# Designing a minibinder for the hydrogenase 3 maturation endopeptidase HyCI

The target is the hydrogenase 3 maturation endopeptidase HyCI from an Omnitrophica bacterium.

Target sequence: MHKISYDEFLEALKGRVKGKVVILGIGNELRGDDGFGPYVAEALKGKVEAVVYNCGTVLENYYNPIVKERPDVIILLDIINFNAPFGEMGVFEKDDILKVGFSTHNVSPRVFIELLESSIKADIIMVGVKPKETAFGDELSHEVKESAELLKGFFIKLLSKKAD

Starting minibinder: SLLALLKRLVKEDLEDATEFLQFFMKIAKDDDSPDAKKFRAAARDFLENSKDDREAAEKIFEKHRKKFKKYLDKQ

Predicted complex (target, then binder):
Amino acid sequence: MHKISYDEFLEALKGRVKGKVVILGIGNELRGDDGFGPYVAEALKGKVEAVVYNCGTVLENYYNPIVKERPDVIILLDIINFNAPFGEMGVFEKDDILKVGFSTHNVSPRVFIELLESSIKADIIMVGVKPKETAFGDELSHEVKESAELLKGFFIKLLSKKAD
Amino acid sequence: SLLALLKRLVKEDLEDATEFLQFFMKIAKDDDSPDAKKFRAAARDFLENSKDDREAAEKIFEKHRKKFKKYLDKQ
């Protein structure tokens, strides 16, 4: 993974987000930057034309609801510890994610993506941010919070509800 | 299908097969249906007795294939 510009990151997302969208916020909001996904998910609820789930650490509770929605696009929001400055965001594919054991999320993103692919036909997009700090605490670091706010603004614009 | 994914994972990556089964055991934990109970018992047998032994894991998977199929096909 090499650093890409914020504009390149946004263009990668924009070109793939079509049809019925489900957004999943994943992570432990009591573990610093691991609260990134939940933070963005809560900020988007009610403000975008998409189903938004704050999954937190209980992804399993949302498997059946997600499959029932039959979305065209599923966006996973989580931290990913890739080689980048703190707060840098990226779009990741299943093959880009190193295989790891259990995380604080109960199942690795790779296995979860494979579960979804076996159940539904959807474009599954992993949006990740480079965390700075995941120690106990309910606040995002400055760098990750800036990225969360940028991503929130982007999704609100991209997935705005149409008037009449 | 979910059964086909589980079969592949059992052959290719026991760690991922373990994560798969633990994931669905959590989904099934409060499901009192006979199919869910049989699934959880089959999953526990796999998790307790495969222990990085691929041949044992494949044997246990085949032992419980119908229980896995019946539950997973409903998911």
């Amino acid at each position: 993974m090499h650093k890409i510009s914020y504009d390149e990151f946004l263009e990668a997302l924009k070109g793939r987000v079509k049809g019925k969208v489900v957004i999943l916020g994943i992570g432990n909001e009591l573990r610093g930057d691991d609260g990134f996904g939940p933070y963005v998910a809560e900020a988007l609820k009610g403000k975008v034309e998409a189903v938004v789930y704050n999954c937190g650490t209980v992804l399993e509770n949302y498997y059946n609801p997600i499959v029932k929605e039959r979305p065209d696009v599923i966006i996973l929001l989580d931290i990913i510890n890739f080689n980048a400055p703190f707060g840098e965001m990226g779009v990741f594919e299943k093959d880009d994610i190193l295989k790891v054991g259990f995380s604080t999320h109960n199942v690795s993103p790779r296995v979860f993506i494979e579960l979804l692919e076996s159940s539904i036909k959807a474009d599954i997009i992993m949006v990740g941010v480079k965390p700075k700090e995941t120690a106990f605490g309910d606040e995002l670091s400055h760098e990750v919070k800036e990225s969360a706010e940028l991503l929130k603004g982007f999704f609100i614009k991209l997935l705005s509800k149409k008037a009449d | 299908s979910l059964l086909a994914l589980l079969k592949r994972l059992v052959k290719e990556d026991l760690e991922d097969a373990t994560e798969f089964l633990q994931f669905f055991m959590k989904i099934a934990k409060d499901d009192d249906s006979p199919d869910a109970k049989k699934f959880r018992a089959a999953a526990r047998d796999f998790l307790e007795n495969s222990k990085d032994d691929r041949e044992a894991a494949e044997k246990i998977f085949e032992k419980h294939r119908k229980k896995f199929k019946k539950y997973l096909d409903k998911q």

Every structure and every effect on binding described here comes from computation, and none has been measured.

## Leu5 and the aromatic side of helix 2

What does Leu5Ile do in the binder's first helix? It is predicted to diminish binding sharply. In the parent (the best design so far), Leu5 rests against the target's Glu114 and Leu115, but the variant cannot be placed reliably on the target. Isoleucine is just as hydrophobic, so the likely problem is shape: it branches closer to the backbone and suits a helix less well.

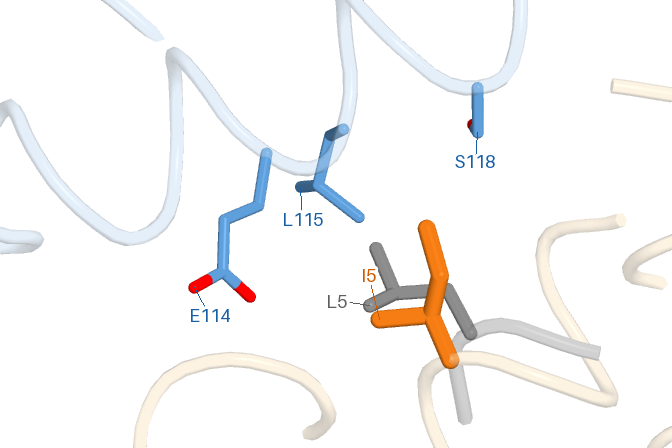
Leu5Ile beside the target's Glu114, Leu115 and Ser118, with the old side chain gray, the new one orange and target residues blue. The close-ups each come from a single predicted structure, whose polar contacts are dashed; a bond that most other predictions lack is treated as absent in the text.

How do Leu5Phe, Leu9Met and Phe24Asp fare together? Predicted binding is weaker, with no dependable binding geometry. The parent's Leu9 only grazes the target's Glu114, while Phe24, in helix 2, lies against the target's Tyr63 and Leu115. Putting a charge on that hydrophobic surface could be costly, as could extra bulk at position 5, but the effects cannot be separated.

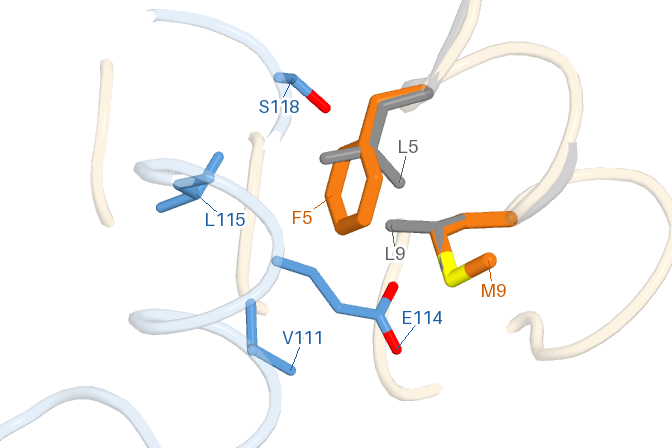
Leu5Phe and Leu9Met, overlaid on the parent's pose, near the target's Val111, Glu114 and Leu115.

What about Glu19Ala, Phe24Pro and Lys26Arg, all in helix 2? The set is predicted to destabilize the complex, and its arrangement becomes uncertain. The parent's Glu19 touches the target's Val111 and hydrogen-bonds to the side chain and backbone of Ser108, bonds that an alanine side chain cannot make. Proline removes an aromatic ring and tends to disrupt helices. Arginine at least keeps the charge of Lys26, which lies beside the target's Glu60.

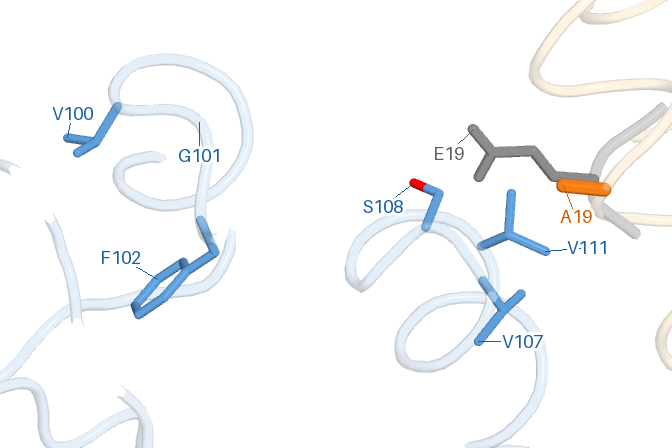
Glu19Ala near the target's Val107, Ser108 and Val111.

What happens with Leu5Arg, Phe23Tyr and Phe24Lys? The combination is predicted to be severely damaging, and no credible docking emerges. The parent's Phe23 nestles among the target's Glu60, Tyr63, Val107, Phe112 and Leu115. All three mutations bring polar or charged groups to positions that meet Leu115, so any of them could contribute.

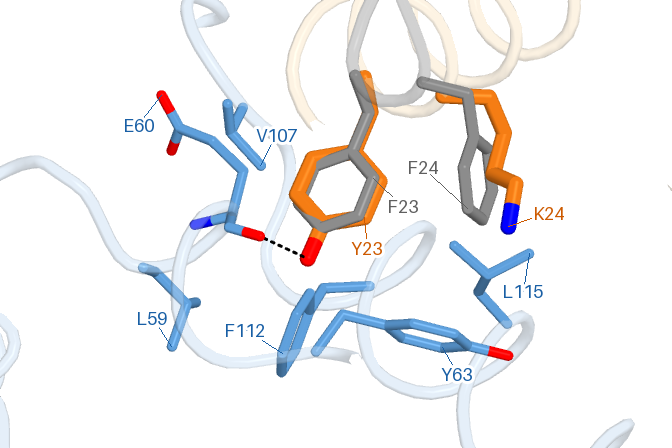
Phe23Tyr and Phe24Lys with the target's Glu60, Tyr63, Phe112 and Leu115.

What does Phe24Tyr do alone? Predicted binding is far weaker. Although the ring that lay against the target's Tyr63 and Leu115 is retained, the variant has no well-defined position on the target. The added hydroxyl may lack room or a hydrogen-bonding partner.

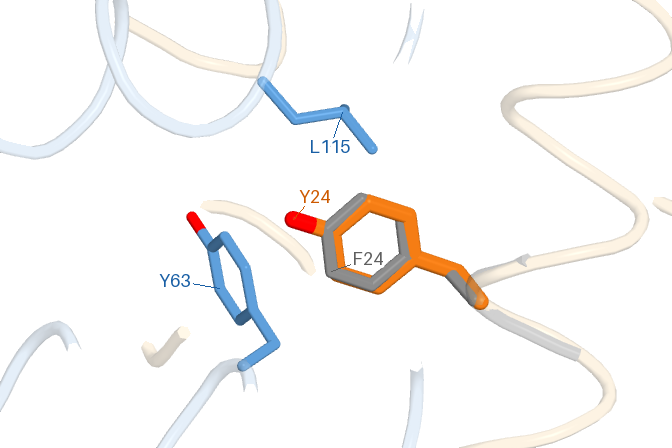
Phe24Tyr, overlaid on the parent's pose, next to the target's Tyr63 and Leu115.

And the same mutation next door, Phe23Tyr? This too is predicted to diminish binding greatly, leaving the docking unresolved. The pocket around Phe23, lined in part by the target's Val107, Phe112 and Leu115, is largely nonpolar. Burying a hydroxyl there probably means stripping away its water with little in return.

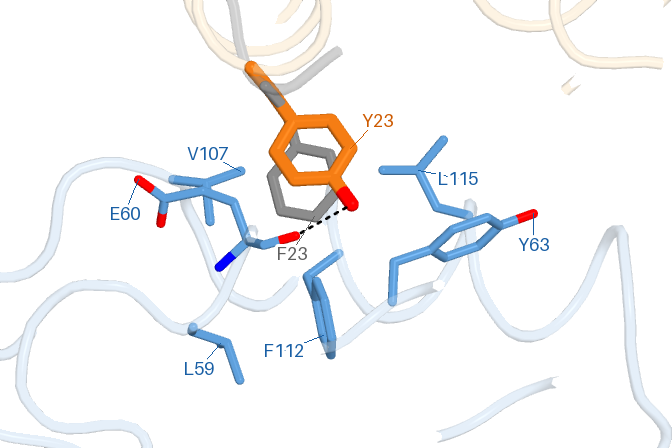
Phe23Tyr among the target's Tyr63, Val107, Phe112 and Leu115.

## Position 16 and the ends of the chain

How does the binder respond to Asp16Met? The mutation is predicted to destabilize the complex. The parent's Asp16, in helix 2, forms a salt bridge with the target's Arg110 and leans on Val111. Methionine gives up the charge and adds a longer, flexible side chain. With no reliable model of the bound variant, it is unclear which change matters.

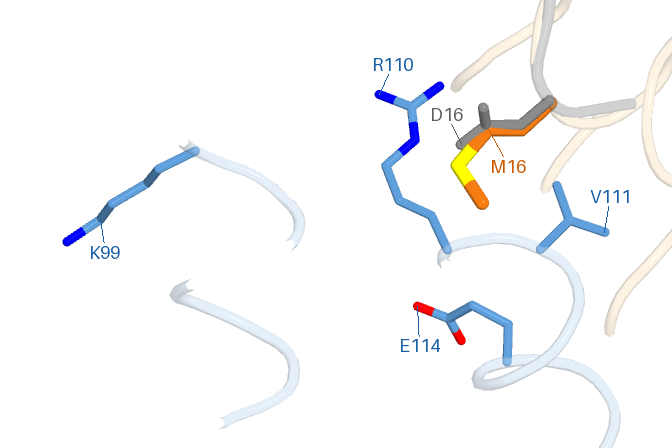
Asp16Met near the target's Arg110, Val111 and Glu114.

What comes of combining Leu2Phe, Leu9His and Asp16Glu? The trio is predicted to be tolerated, with binding about the same, and the parent stays. Phe2 keeps leucine's contact with the target's Leu115 and also reaches Ser118. His9 hydrogen-bonds to the target's Glu114, and Glu16 preserves the contacts with Arg110 and Val111 but brings its negative charge close to Glu114.

Elsewhere, the binder's Lys26 gains a salt bridge to Glu60, while Leu5 loses touch with Leu115, Phe23 with Phe112, and Phe24 with Tyr63. The gains and losses may simply cancel.

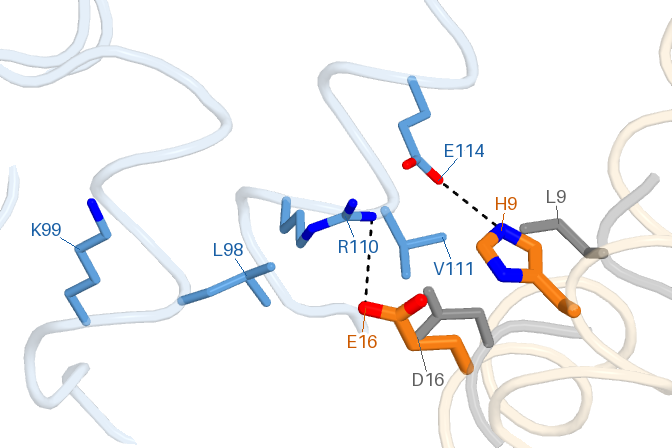
Asp16Glu and Leu9His around the target's Arg110, Val111 and Glu114.

What does Leu2Asn do at the start of helix 1? Predicted binding is weaker, and the variant's placement is doubtful. Leucine here covers part of the target's Leu115, as phenylalanine also does. Asparagine is probably too short and polar for that job.

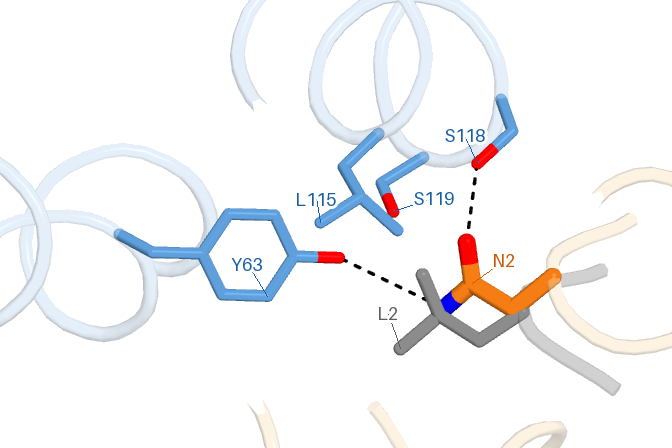
Leu2Asn near the target's Leu115, Ser118 and Ser119.

At the binder's other end, what does Gln75Ser do? It is predicted to boost binding, and this variant becomes the parent. Gln75, in the terminal loop, brushes the target's Tyr63, Asn64 and Val67, whereas serine brushes only Asn64. Such faint contacts do not explain the gain.

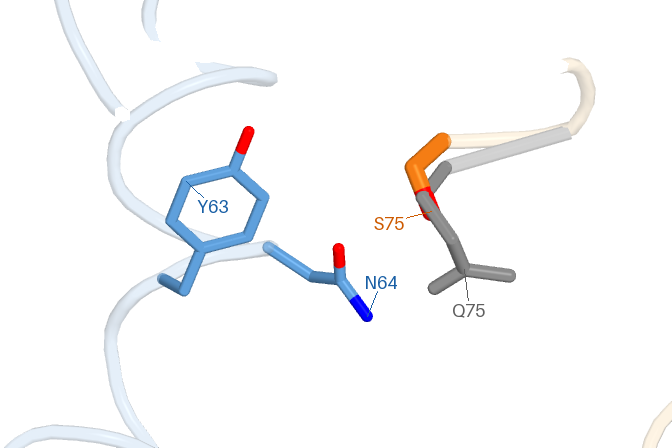
Gln75Ser beside the target's Tyr63 and Asn64.

## Around the target's Val111 and Glu114

What happens when the binder takes Leu9Tyr? Predicted binding is much stronger, and the mutation is carried forward. Where leucine hardly reached the target's Glu114, tyrosine hydrogen-bonds to it and also settles against Val111. A ring tipped with a hydroxyl seems well matched to a site where a hydrophobic side chain sits next to an acidic one.

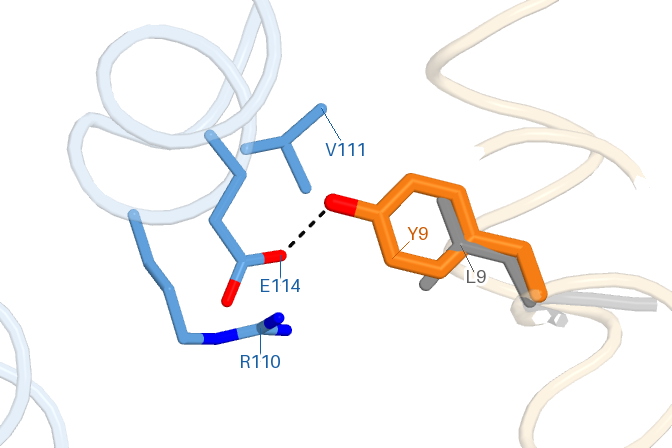
Leu9Tyr with the target's Arg110, Val111 and Glu114.

What is the effect of reversing a charge with Glu19Lys? It is predicted to be highly damaging. Glutamate hydrogen-bonds to the target's Ser108 and lies against Val111, but lysine makes only glancing contact with either. Its amine cannot accept hydrogen bonds, which suggests that this position needs an acceptor.

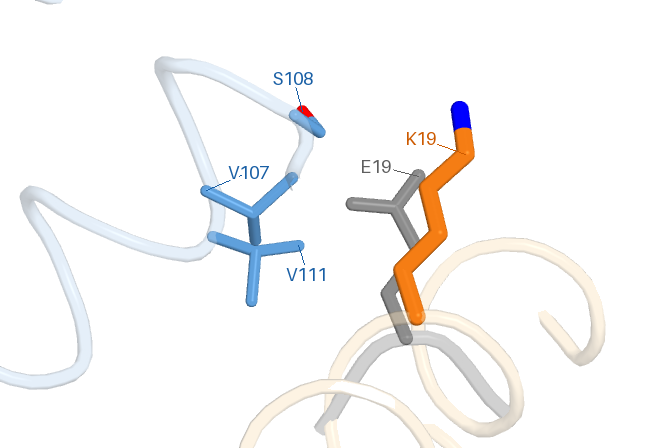
Glu19Lys near the target's Val107, Ser108 and Val111.

How does Leu5Met fare in the current parent? It is predicted to destabilize the complex substantially, and no trustworthy bound structure results. Methionine is hydrophobic and comfortable in helices, yet it does not stand in for leucine against the target's Glu114 and Leu115. Together with the isoleucine result, this points to a need for leucine's particular shape.

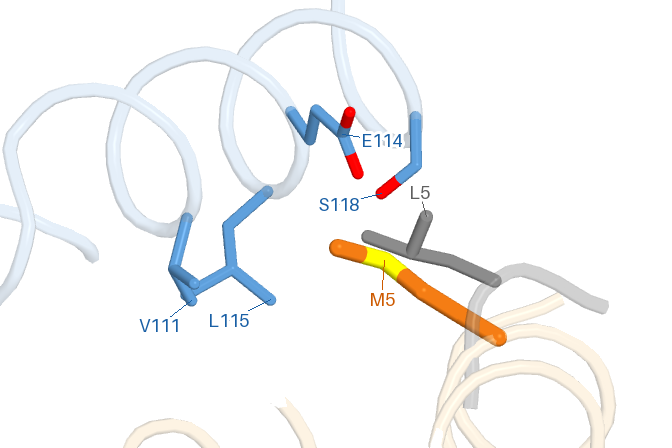
Leu5Met beside the target's Val111, Glu114 and Leu115.

What about Tyr9Arg? Predicted binding is far weaker, and the binder's position becomes uncertain. Arginine could in principle pair with the target's Glu114, but the ring that lay on Val111 is gone. Since even leucine allowed a defined complex, the positive charge may itself be a liability, perhaps because the target's Arg110 is nearby.

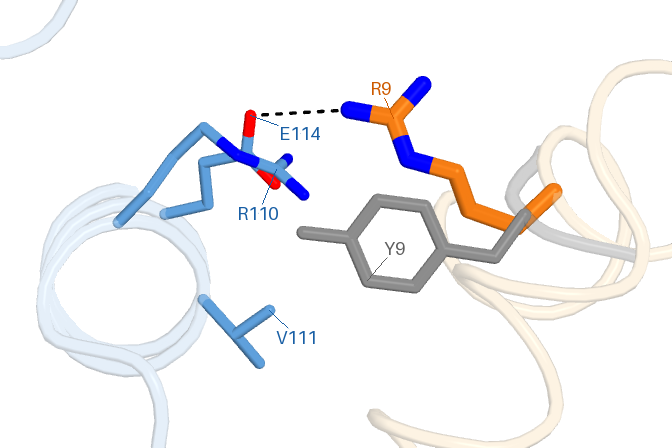
Tyr9Arg near the target's Arg110, Val111 and Glu114.

What do Asp16Ala, Glu19Gln and Phe20His do together? They are predicted to be advantageous, and all three pass into the new parent. Ala16 only skims the target's Arg110 and Val111, but the binder's Asp13, in the preceding loop, takes over the salt bridge to Arg110. Gln19 keeps the hydrogen bonds to Ser108 and the contact with Val111, and now reaches Val107 too. His20 rests on Leu115, as phenylalanine did.

No single mutation can take the credit. Position 16 evidently can do without an acid in this setting, so lost charge may not be the whole explanation for Asp16Met.

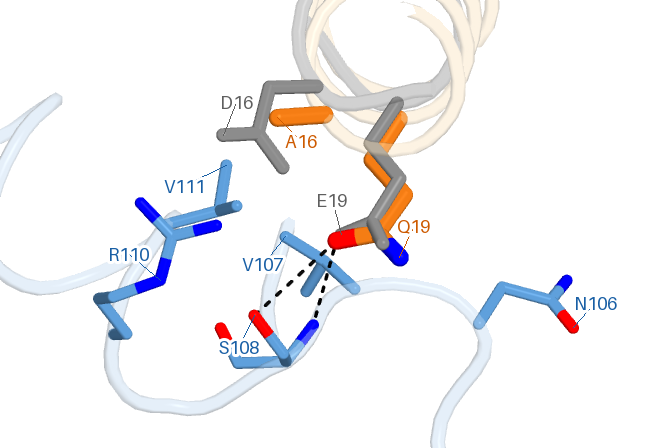
Glu19Gln and Asp16Ala with the target's Val107, Ser108, Arg110 and Val111.

## The pocket around the binder's Phe23

What does Phe23Asp do? It is predicted to diminish binding drastically, with no convincing fit to the target. Aspartate cannot fill the space the ring occupied among the target's Tyr63, Val107, Phe112 and Leu115. It would also put a negative charge in greasy surroundings close to Glu60, which probably adds to the cost.

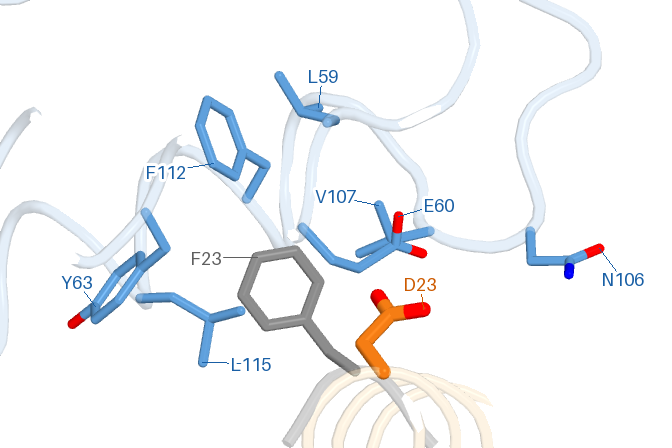
Phe23Asp, overlaid on the parent's pose, among the target's Glu60, Tyr63, Val107, Phe112 and Leu115.

How do Gln19Glu, Phe23Val and Ala56Lys fare as a set? Predicted binding is much weaker. Val23 touches the target's Val107, Val111 and Leu115 but falls short of Glu60, Tyr63 and Phe112. Glu19 keeps only the Val111 contact, without the bonds to Ser108. The binder's Tyr9 also slips off Val111, and Asp13 loses its bridge to Arg110. Position 56, in helix 4, has no consistent contact before or after.

Glutamate did bond to Ser108 in earlier parents, so an underfilled pocket that shifts the binder is a plausible cause, though this variant does not isolate it.

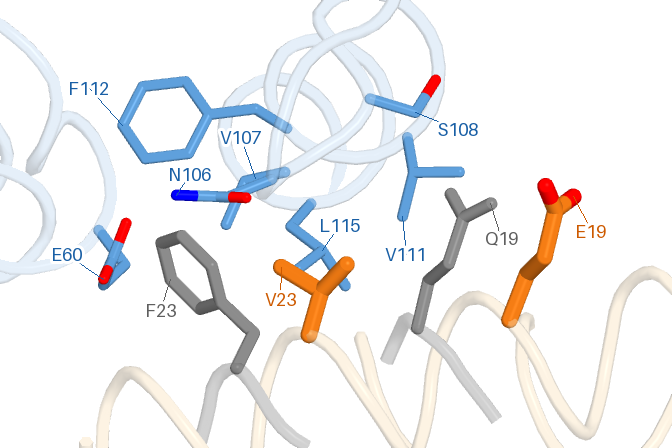
Phe23Val and Gln19Glu near the target's Val107, Ser108, Val111, Phe112 and Leu115.

## The whole interface

The best design carries Leu9Tyr, Asp16Ala, Glu19Gln, Phe20His and Gln75Ser. Its predicted binding is far stronger than that of the starting design, and its interface is modelled with confidence.

Final sequence: SLLALLKRYVKEDLEAATQHLQFFMKIAKDDDSPDAKKFRAAARDFLENSKDDREAAEKIFEKHRKKFKKYLDKS

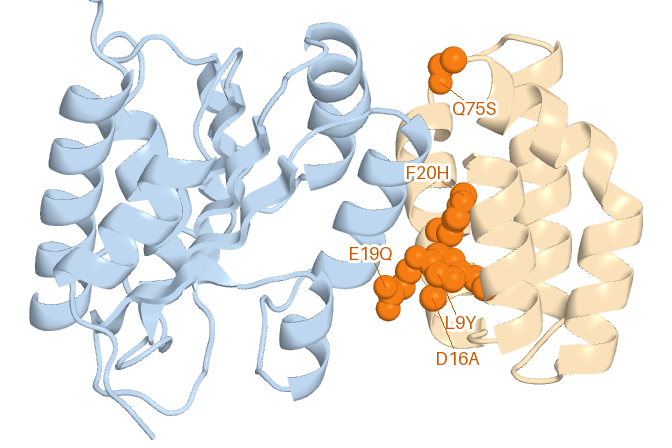
The final complex, with the target pale blue, the binder pale orange and the side chains that differ from the start as orange spheres.

The predictions favor a binder that covers the target's Leu115 and its neighbors with closely fitting, mostly hydrophobic side chains. That means phenylalanine at binder positions 23 and 24, leucine at 5, and a sizeable nonpolar residue at 2. His20 also meets Leu115, while Ile27 extends the cover over Glu60 and Tyr63.

Around this core, they favor well-placed polar groups: Tyr9 spanning the target's Val111 and Glu114, and a hydrogen-bond acceptor such as Gln19 facing Ser108. The binder's Arg8, Asp13 and Lys26 pair with the target's Glu114, Arg110 and Glu60, respectively, though Arg8 and Asp13 are never mutated. Serine is preferred to glutamine at 75, for unclear reasons.

The predictions argue against a hydroxyl on either core phenylalanine, a small or charged residue at 23, asparagine at 2, methionine at 16, and a positive charge at 9 or 19. Even conservative swaps at Leu5 are predicted to be costly, which suggests that shape matters here as much as hydrophobicity.